# Editing an antibody against UPF0250 protein DKW60_18310

Our target is UPF0250 protein DKW60_18310, from Pseudomonadota: MSEEQESLIDFPCDFMIKAMGKTDSDFHQNVVEIGHRHDPKFDVTRIVARESKNGTYTSLSVTVYAESKPHLDKIYQDLFDNEHVLWAL

We start from this antibody Fv, its heavy (H:) and light (L:) chains each numbered sequentially: VH: QVQLQQSGPELVRPGVSVKISCKGSGYDLEESAIHWVKQSHAESLEWIGVIDLEDGKTNYNQKFKDKATMTVDISSSTAYLELARLTSEDSAIYYCARQDVHEKYLDYWGQGTLVTVSS VL: DIVMTQTPKFLLVSAGDKVTITCKASQSIRAFLTWYQQKPGQSPKLLIYYAKRRYTGVPDRFTGSGYGTDFTFTISTVQAEDLAVYFCQQGYSDVSTFGGGTKVEIK

Every structure and outcome here is a computed prediction, untested by experiment.

## Step 1: H:Glu103Asp

We begin in CDR-H3, where H:Glu103 hydrogen-bonds to the target's Tyr57 and rests against it. Aspartate keeps the charge but is one carbon shorter.

Predicted affinity decreases, so we keep the starting design. The aspartate loses Tyr57 and only grazes target Trp87, which suggests that this position needs reach.

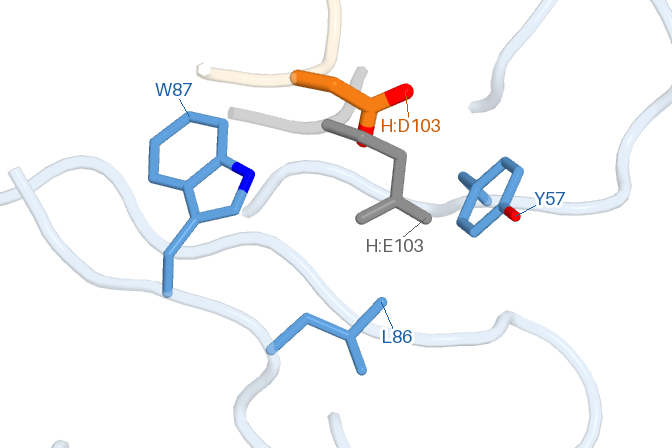
H:Glu103Asp, with the old side chain in gray, the new one in orange, and target Tyr57, Leu86 and Trp87 in blue. Each close-up shows one of several predicted models, with close polar atoms joined by dashes; only those that persist from model to model count as bonds in the text.

## Step 2: L:Arg30Ile

Over in CDR-L1, L:Arg30 lies against Tyr76, on a target helix, and hydrogen-bonds to it. The edit puts a branched hydrocarbon, isoleucine, in its place.

This variant comes out behind in the prediction and is dropped. Isoleucine finds no lasting partner, so it seems to give up Tyr76 for nothing in return.

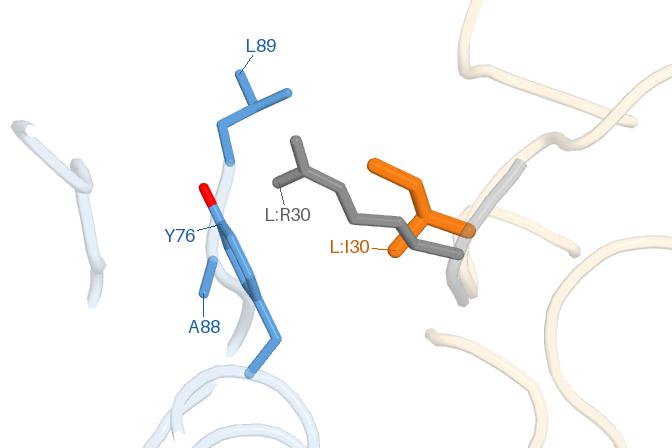
L:Arg30Ile beside target Tyr76, Ala88 and Leu89.

## Step 3: H:His102Leu

H:His102, in CDR-H3, nestles against target Met20, Ser52 and Tyr57, while its backbone hydrogen-bonds to target Trp87. Here it becomes leucine.

The design is predicted to bind far more weakly, and histidine stays. No reliable complex emerges, so we have no new contacts to inspect. Perhaps leucine cannot stand in for a flat ring with a polar edge.

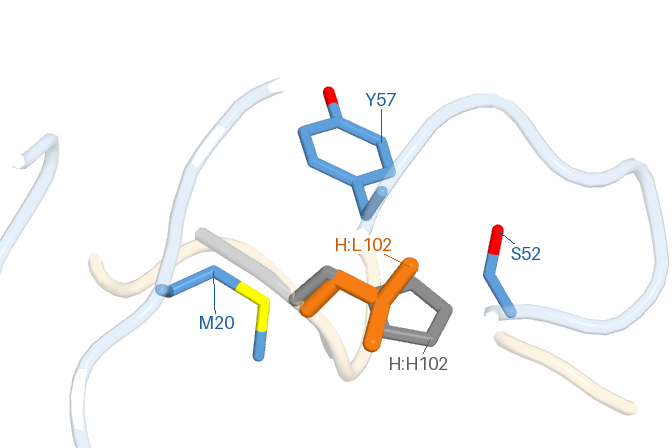
H:His102Leu laid onto the earlier design's pose, with target Met20, Ser52 and Tyr57.

## Step 4: L:Lys52His

In CDR-L2, L:Lys52 leans on target Phe80 and hydrogen-bonds to its backbone. What happens with histidine there?

Predicted affinity decreases sharply, and we keep lysine. The antibody can no longer be placed on the target with confidence. Plausibly, a long, flexible lysine can lie along Phe80 and still reach its backbone, while a short, stiff histidine cannot.

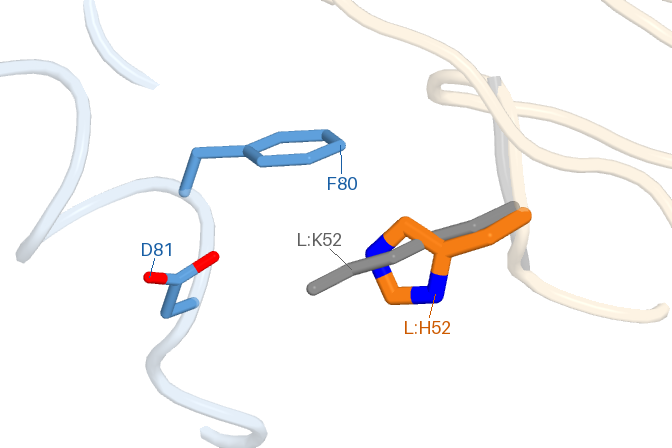
L:Lys52His superimposed on the earlier design's pose, near target Phe80 and Asp81.

## Step 5: H:Glu103Leu

Back to H:Glu103, with its packing and hydrogen bond to target Tyr57. This edit brings in leucine, which has no charge and no polar tip.

The variant comes out ahead in the prediction and becomes the best design so far. Leucine still lies against Tyr57, without the hydrogen bond. Nonpolar contact with that ring appears to be worth more, and there may also be a saving in not pulling a charge out of water.

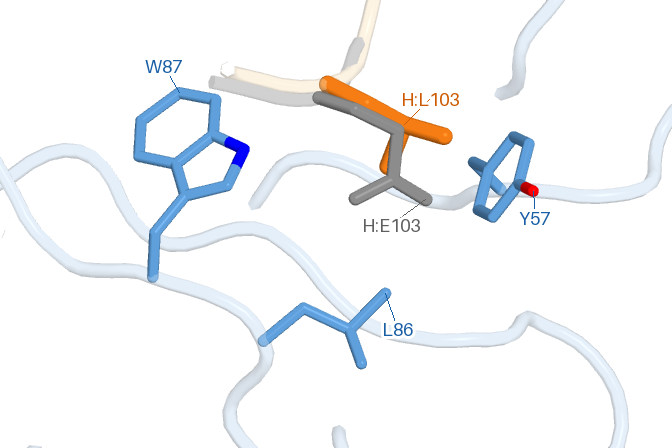
H:Glu103Leu with target Tyr57, Leu86 and Trp87.

## Step 6: H:His102Arg

Carrying H:Leu103 forward, we see arginine replace H:His102, the ring that touches target Met20, Ser52 and Tyr57.

Predicted affinity decreases, so the edit is set aside. Arginine contacts and hydrogen-bonds to Ser52 and keeps the backbone bond to target Trp87, but lets go of Met20 and Tyr57. Elsewhere, L:Arg53 gains contact with target Leu86, and H:Glu31 loses target Lys53. The lost ring packing probably outweighs the gains.

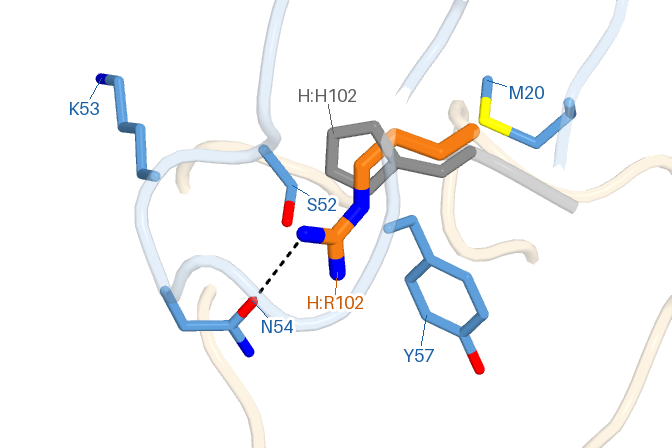
H:His102Arg among target Met20, Ser52, Lys53, Asn54 and Tyr57.

## Step 7: L:Arg30Tyr

Now L:Arg30, the partner of target Tyr76, becomes tyrosine, which can also both pack and hydrogen-bond.

It is predicted to bind more weakly than the best design so far, and arginine remains. The tyrosine leaves Tyr76 for the target's N-terminus, touching Met1 and hydrogen-bonding to Gln5. Those contacts apparently do not repay the loss.

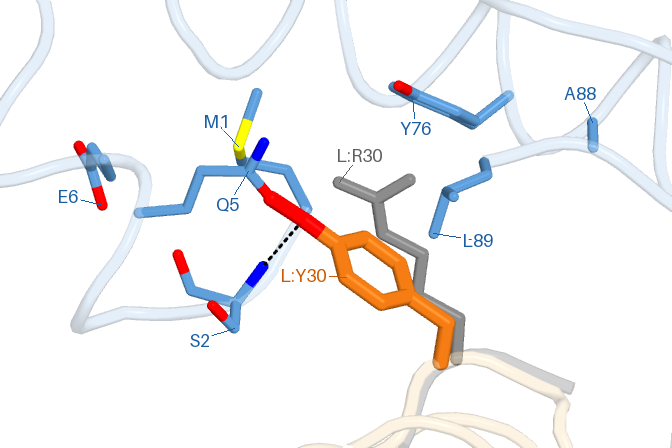
L:Arg30Tyr with target residues including Met1, Gln5, Tyr76 and Leu89.

## Step 8: H:Leu103Phe

H:Leu103 sits against target Tyr57. Phenylalanine makes that side chain larger and aromatic.

The two designs come out about level in the prediction, so leucine stays. The ring keeps Tyr57 and adds target Leu86 and Trp87, and H:Asp28 gains a salt bridge to target Lys53. But H:Lys104 loses its own contact with Trp87, so the larger residue may partly be taking over a neighbor's job.

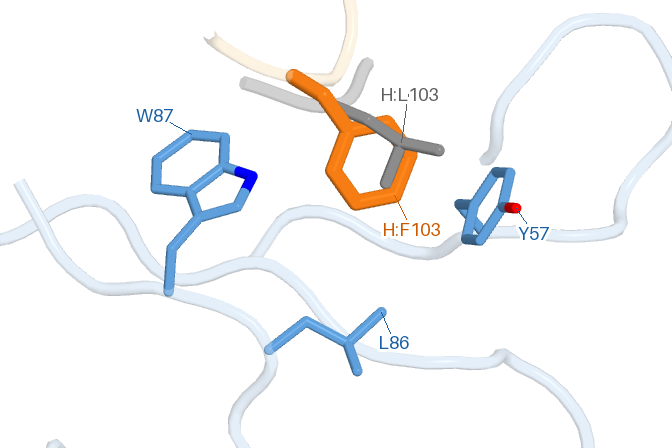
H:Leu103Phe beside target Tyr57, Leu86 and Trp87.

## Step 9: L:Arg30Leu

We return to L:Arg30, still paired with target Tyr76, and exchange it for leucine.

Predicted affinity increases, and the edit joins H:Leu103 in the best design so far. Leucine gives up Tyr76 and settles against target Met1 and Leu89. Meanwhile, L:Ser28 picks up target Ser2, and L:Arg53 gains a hydrogen bond to the backbone of target Glu83. The likely benefit is a fit to the nonpolar patch of Met1 and Leu89, which neither isoleucine nor tyrosine spans.

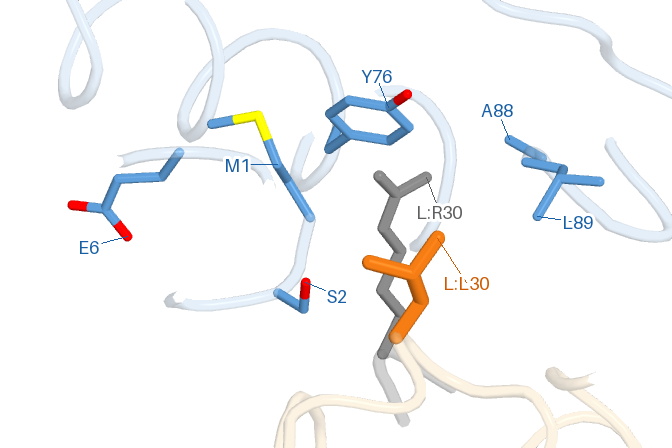
L:Arg30Leu with target residues including Met1, Ser2, Tyr76 and Leu89.

## Step 10: L:Leu30Ile

With L:Leu30 touching target Met1 and Leu89, isoleucine offers the same atoms, branched closer to the backbone.

The variant falls behind in the prediction, and leucine is retained. Isoleucine holds Met1 but misses Leu89. Hydrogen bonds from L:Tyr92 to target Gln5 and from L:Arg53 to the target's Glu83 backbone also go, although H:Glu31 gains target Asn54. Since both side chains are similarly greasy, shape is the probable cause.

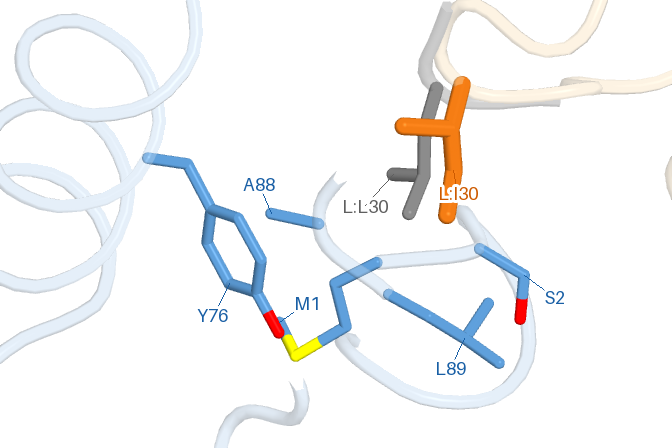
L:Leu30Ile near target Met1, Ser2, Tyr76, Ala88 and Leu89.

## Step 11: H:Leu103Val

Next, H:Leu103, resting on target Tyr57, becomes the smaller valine.

Predicted affinity decreases, so we stay with leucine. Valine still touches Tyr57, while H:Glu31 gains a hydrogen bond to target Asn54 and L:Arg53 loses one to the target's Glu83 backbone. These contacts do not clearly explain the result, though a shorter side chain may cover the ring less well.

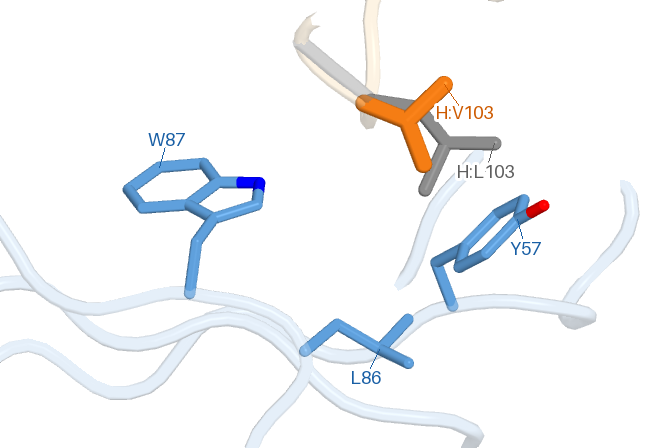
H:Leu103Val with target Tyr57, Leu86 and Trp87.

## Step 12: H:His102Tyr

Consider H:His102 again, set against target Met20, Ser52 and Tyr57. This time it becomes tyrosine.

Predicted affinity is essentially unchanged, and histidine keeps its place. Tyrosine preserves that packing and the backbone bond to target Trp87. It adds a hydrogen bond to the target's Lys53 backbone, while L:Ala31's fellow contact with target Phe80, L:Ala51, lets go. Set beside leucine and arginine, this suggests that an aromatic ring is what suits the site.

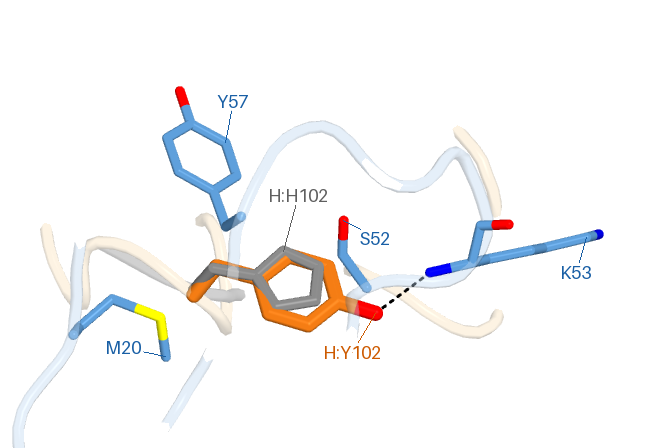
H:His102Tyr among target Met20, Ser52, Lys53 and Tyr57.

## Step 13: L:Arg53Tyr

In CDR-L2, L:Arg53 hydrogen-bonds to the backbone of a target loop at Asn82, Glu83 and Val85. The edit swaps it for a neutral tyrosine.

The result is predicted to bind more tightly and becomes the best design so far. Tyrosine bonds to the same stretch of backbone and also presses against target Leu86. The charge seems dispensable, and the ring probably helps by adding nonpolar contact while the loop stays engaged.

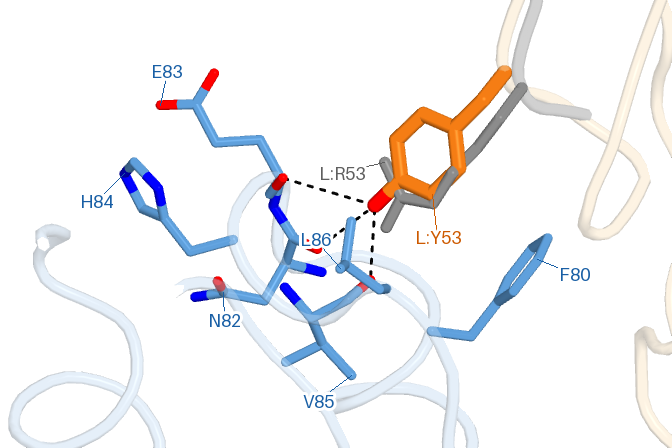
L:Arg53Tyr with target Phe80 and the stretch from Asn82 to Leu86.

## Step 14: L:Leu30Val

With L:Tyr53 carried forward, valine replaces L:Leu30, which spans target Met1 and Leu89.

This design comes out behind in the prediction and is not kept. Valine loses both partners and merely brushes target Ala88, presumably because it is too short to reach the patch.

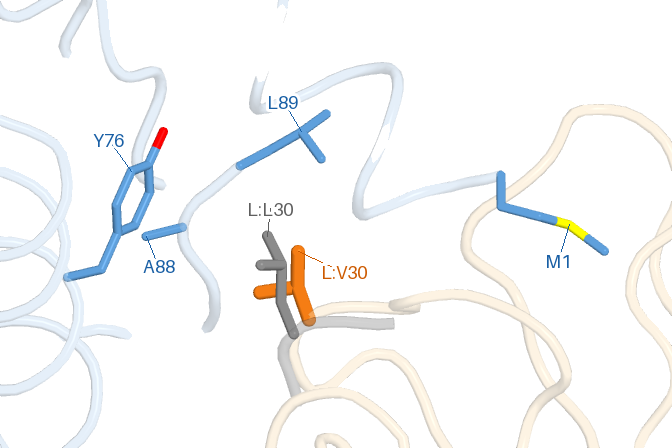
L:Leu30Val beside target Met1, Tyr76, Ala88 and Leu89.

## Step 15: L:Leu30Arg

Now L:Leu30, in contact with target Met1 and Leu89, reverts to the original arginine.

Predicted affinity decreases steeply, and leucine stays. There is no dependable binding pose to examine. Losing the nonpolar fit may account for the direction, but the size is unexplained, since earlier designs accommodate arginine here. Its effect may depend on the rest of the antibody, which now includes L:Tyr53.

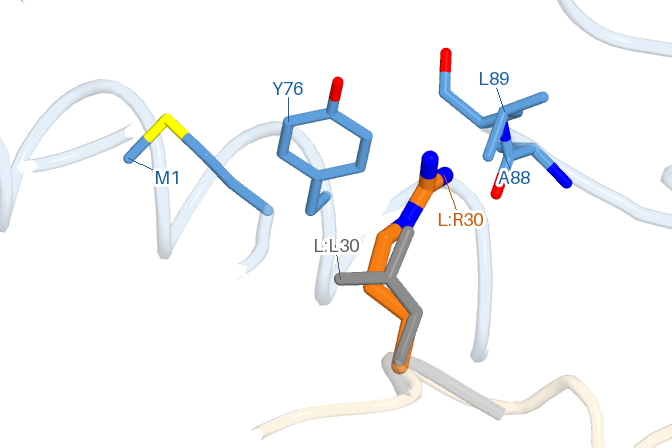
L:Leu30Arg laid onto the earlier design's pose, with target Met1, Tyr76, Ala88 and Leu89.

## H:Glu103Leu/L:Arg30Leu/L:Arg53Tyr

The best design overall carries these three edits and comes out far ahead of the start in the prediction, with a confidently modelled interface.

Here is its sequence: VH: QVQLQQSGPELVRPGVSVKISCKGSGYDLEESAIHWVKQSHAESLEWIGVIDLEDGKTNYNQKFKDKATMTVDISSSTAYLELARLTSEDSAIYYCARQDVHLKYLDYWGQGTLVTVSS VL: DIVMTQTPKFLLVSAGDKVTITCKASQSILAFLTWYQQKPGQSPKLLIYYAKYRYTGVPDRFTGSGYGTDFTFTISTVQAEDLAVYFCQQGYSDVSTFGGGTKVEIK

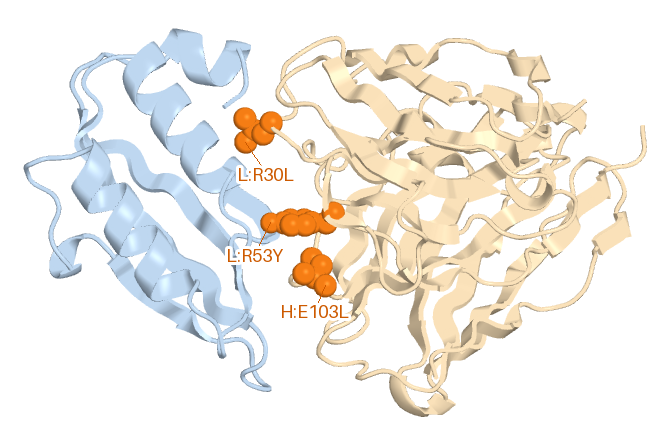
The whole final complex, with the target in pale blue, the antibody in pale orange and the side chains that differ from the start as orange spheres.

So what does this target want? In CDR-H3, the predictions favor an aromatic ring, histidine or tyrosine, at H:102, against target Met20, Ser52 and Tyr57. Next door at H:103, they favor a sizeable nonpolar residue on Tyr57, with leucine and phenylalanine about equal.

On the light chain, they favor leucine at L:30 to span target Met1 and Leu89, lysine at L:52 on target Phe80, and tyrosine at L:53 to engage the loop backbone while covering target Leu86. Around these sit residues whose contacts are modelled but never tested by an edit. L:Phe32, L:Tyr50, L:Tyr67 and H:Lys104 together cover target Phe80 and the strand from Leu86 to Leu89, L:Tyr92 meets the target's N-terminus, and H:Glu54 forms a salt bridge with target Lys53.

The predictions argue against short or acidic side chains at H:103, leucine or arginine at H:102, histidine at L:52, and isoleucine, valine, tyrosine or arginine at L:30. What they reward is nonpolar contact of the right length and shape, with the hydrogen bonds to the target's backbone kept in place.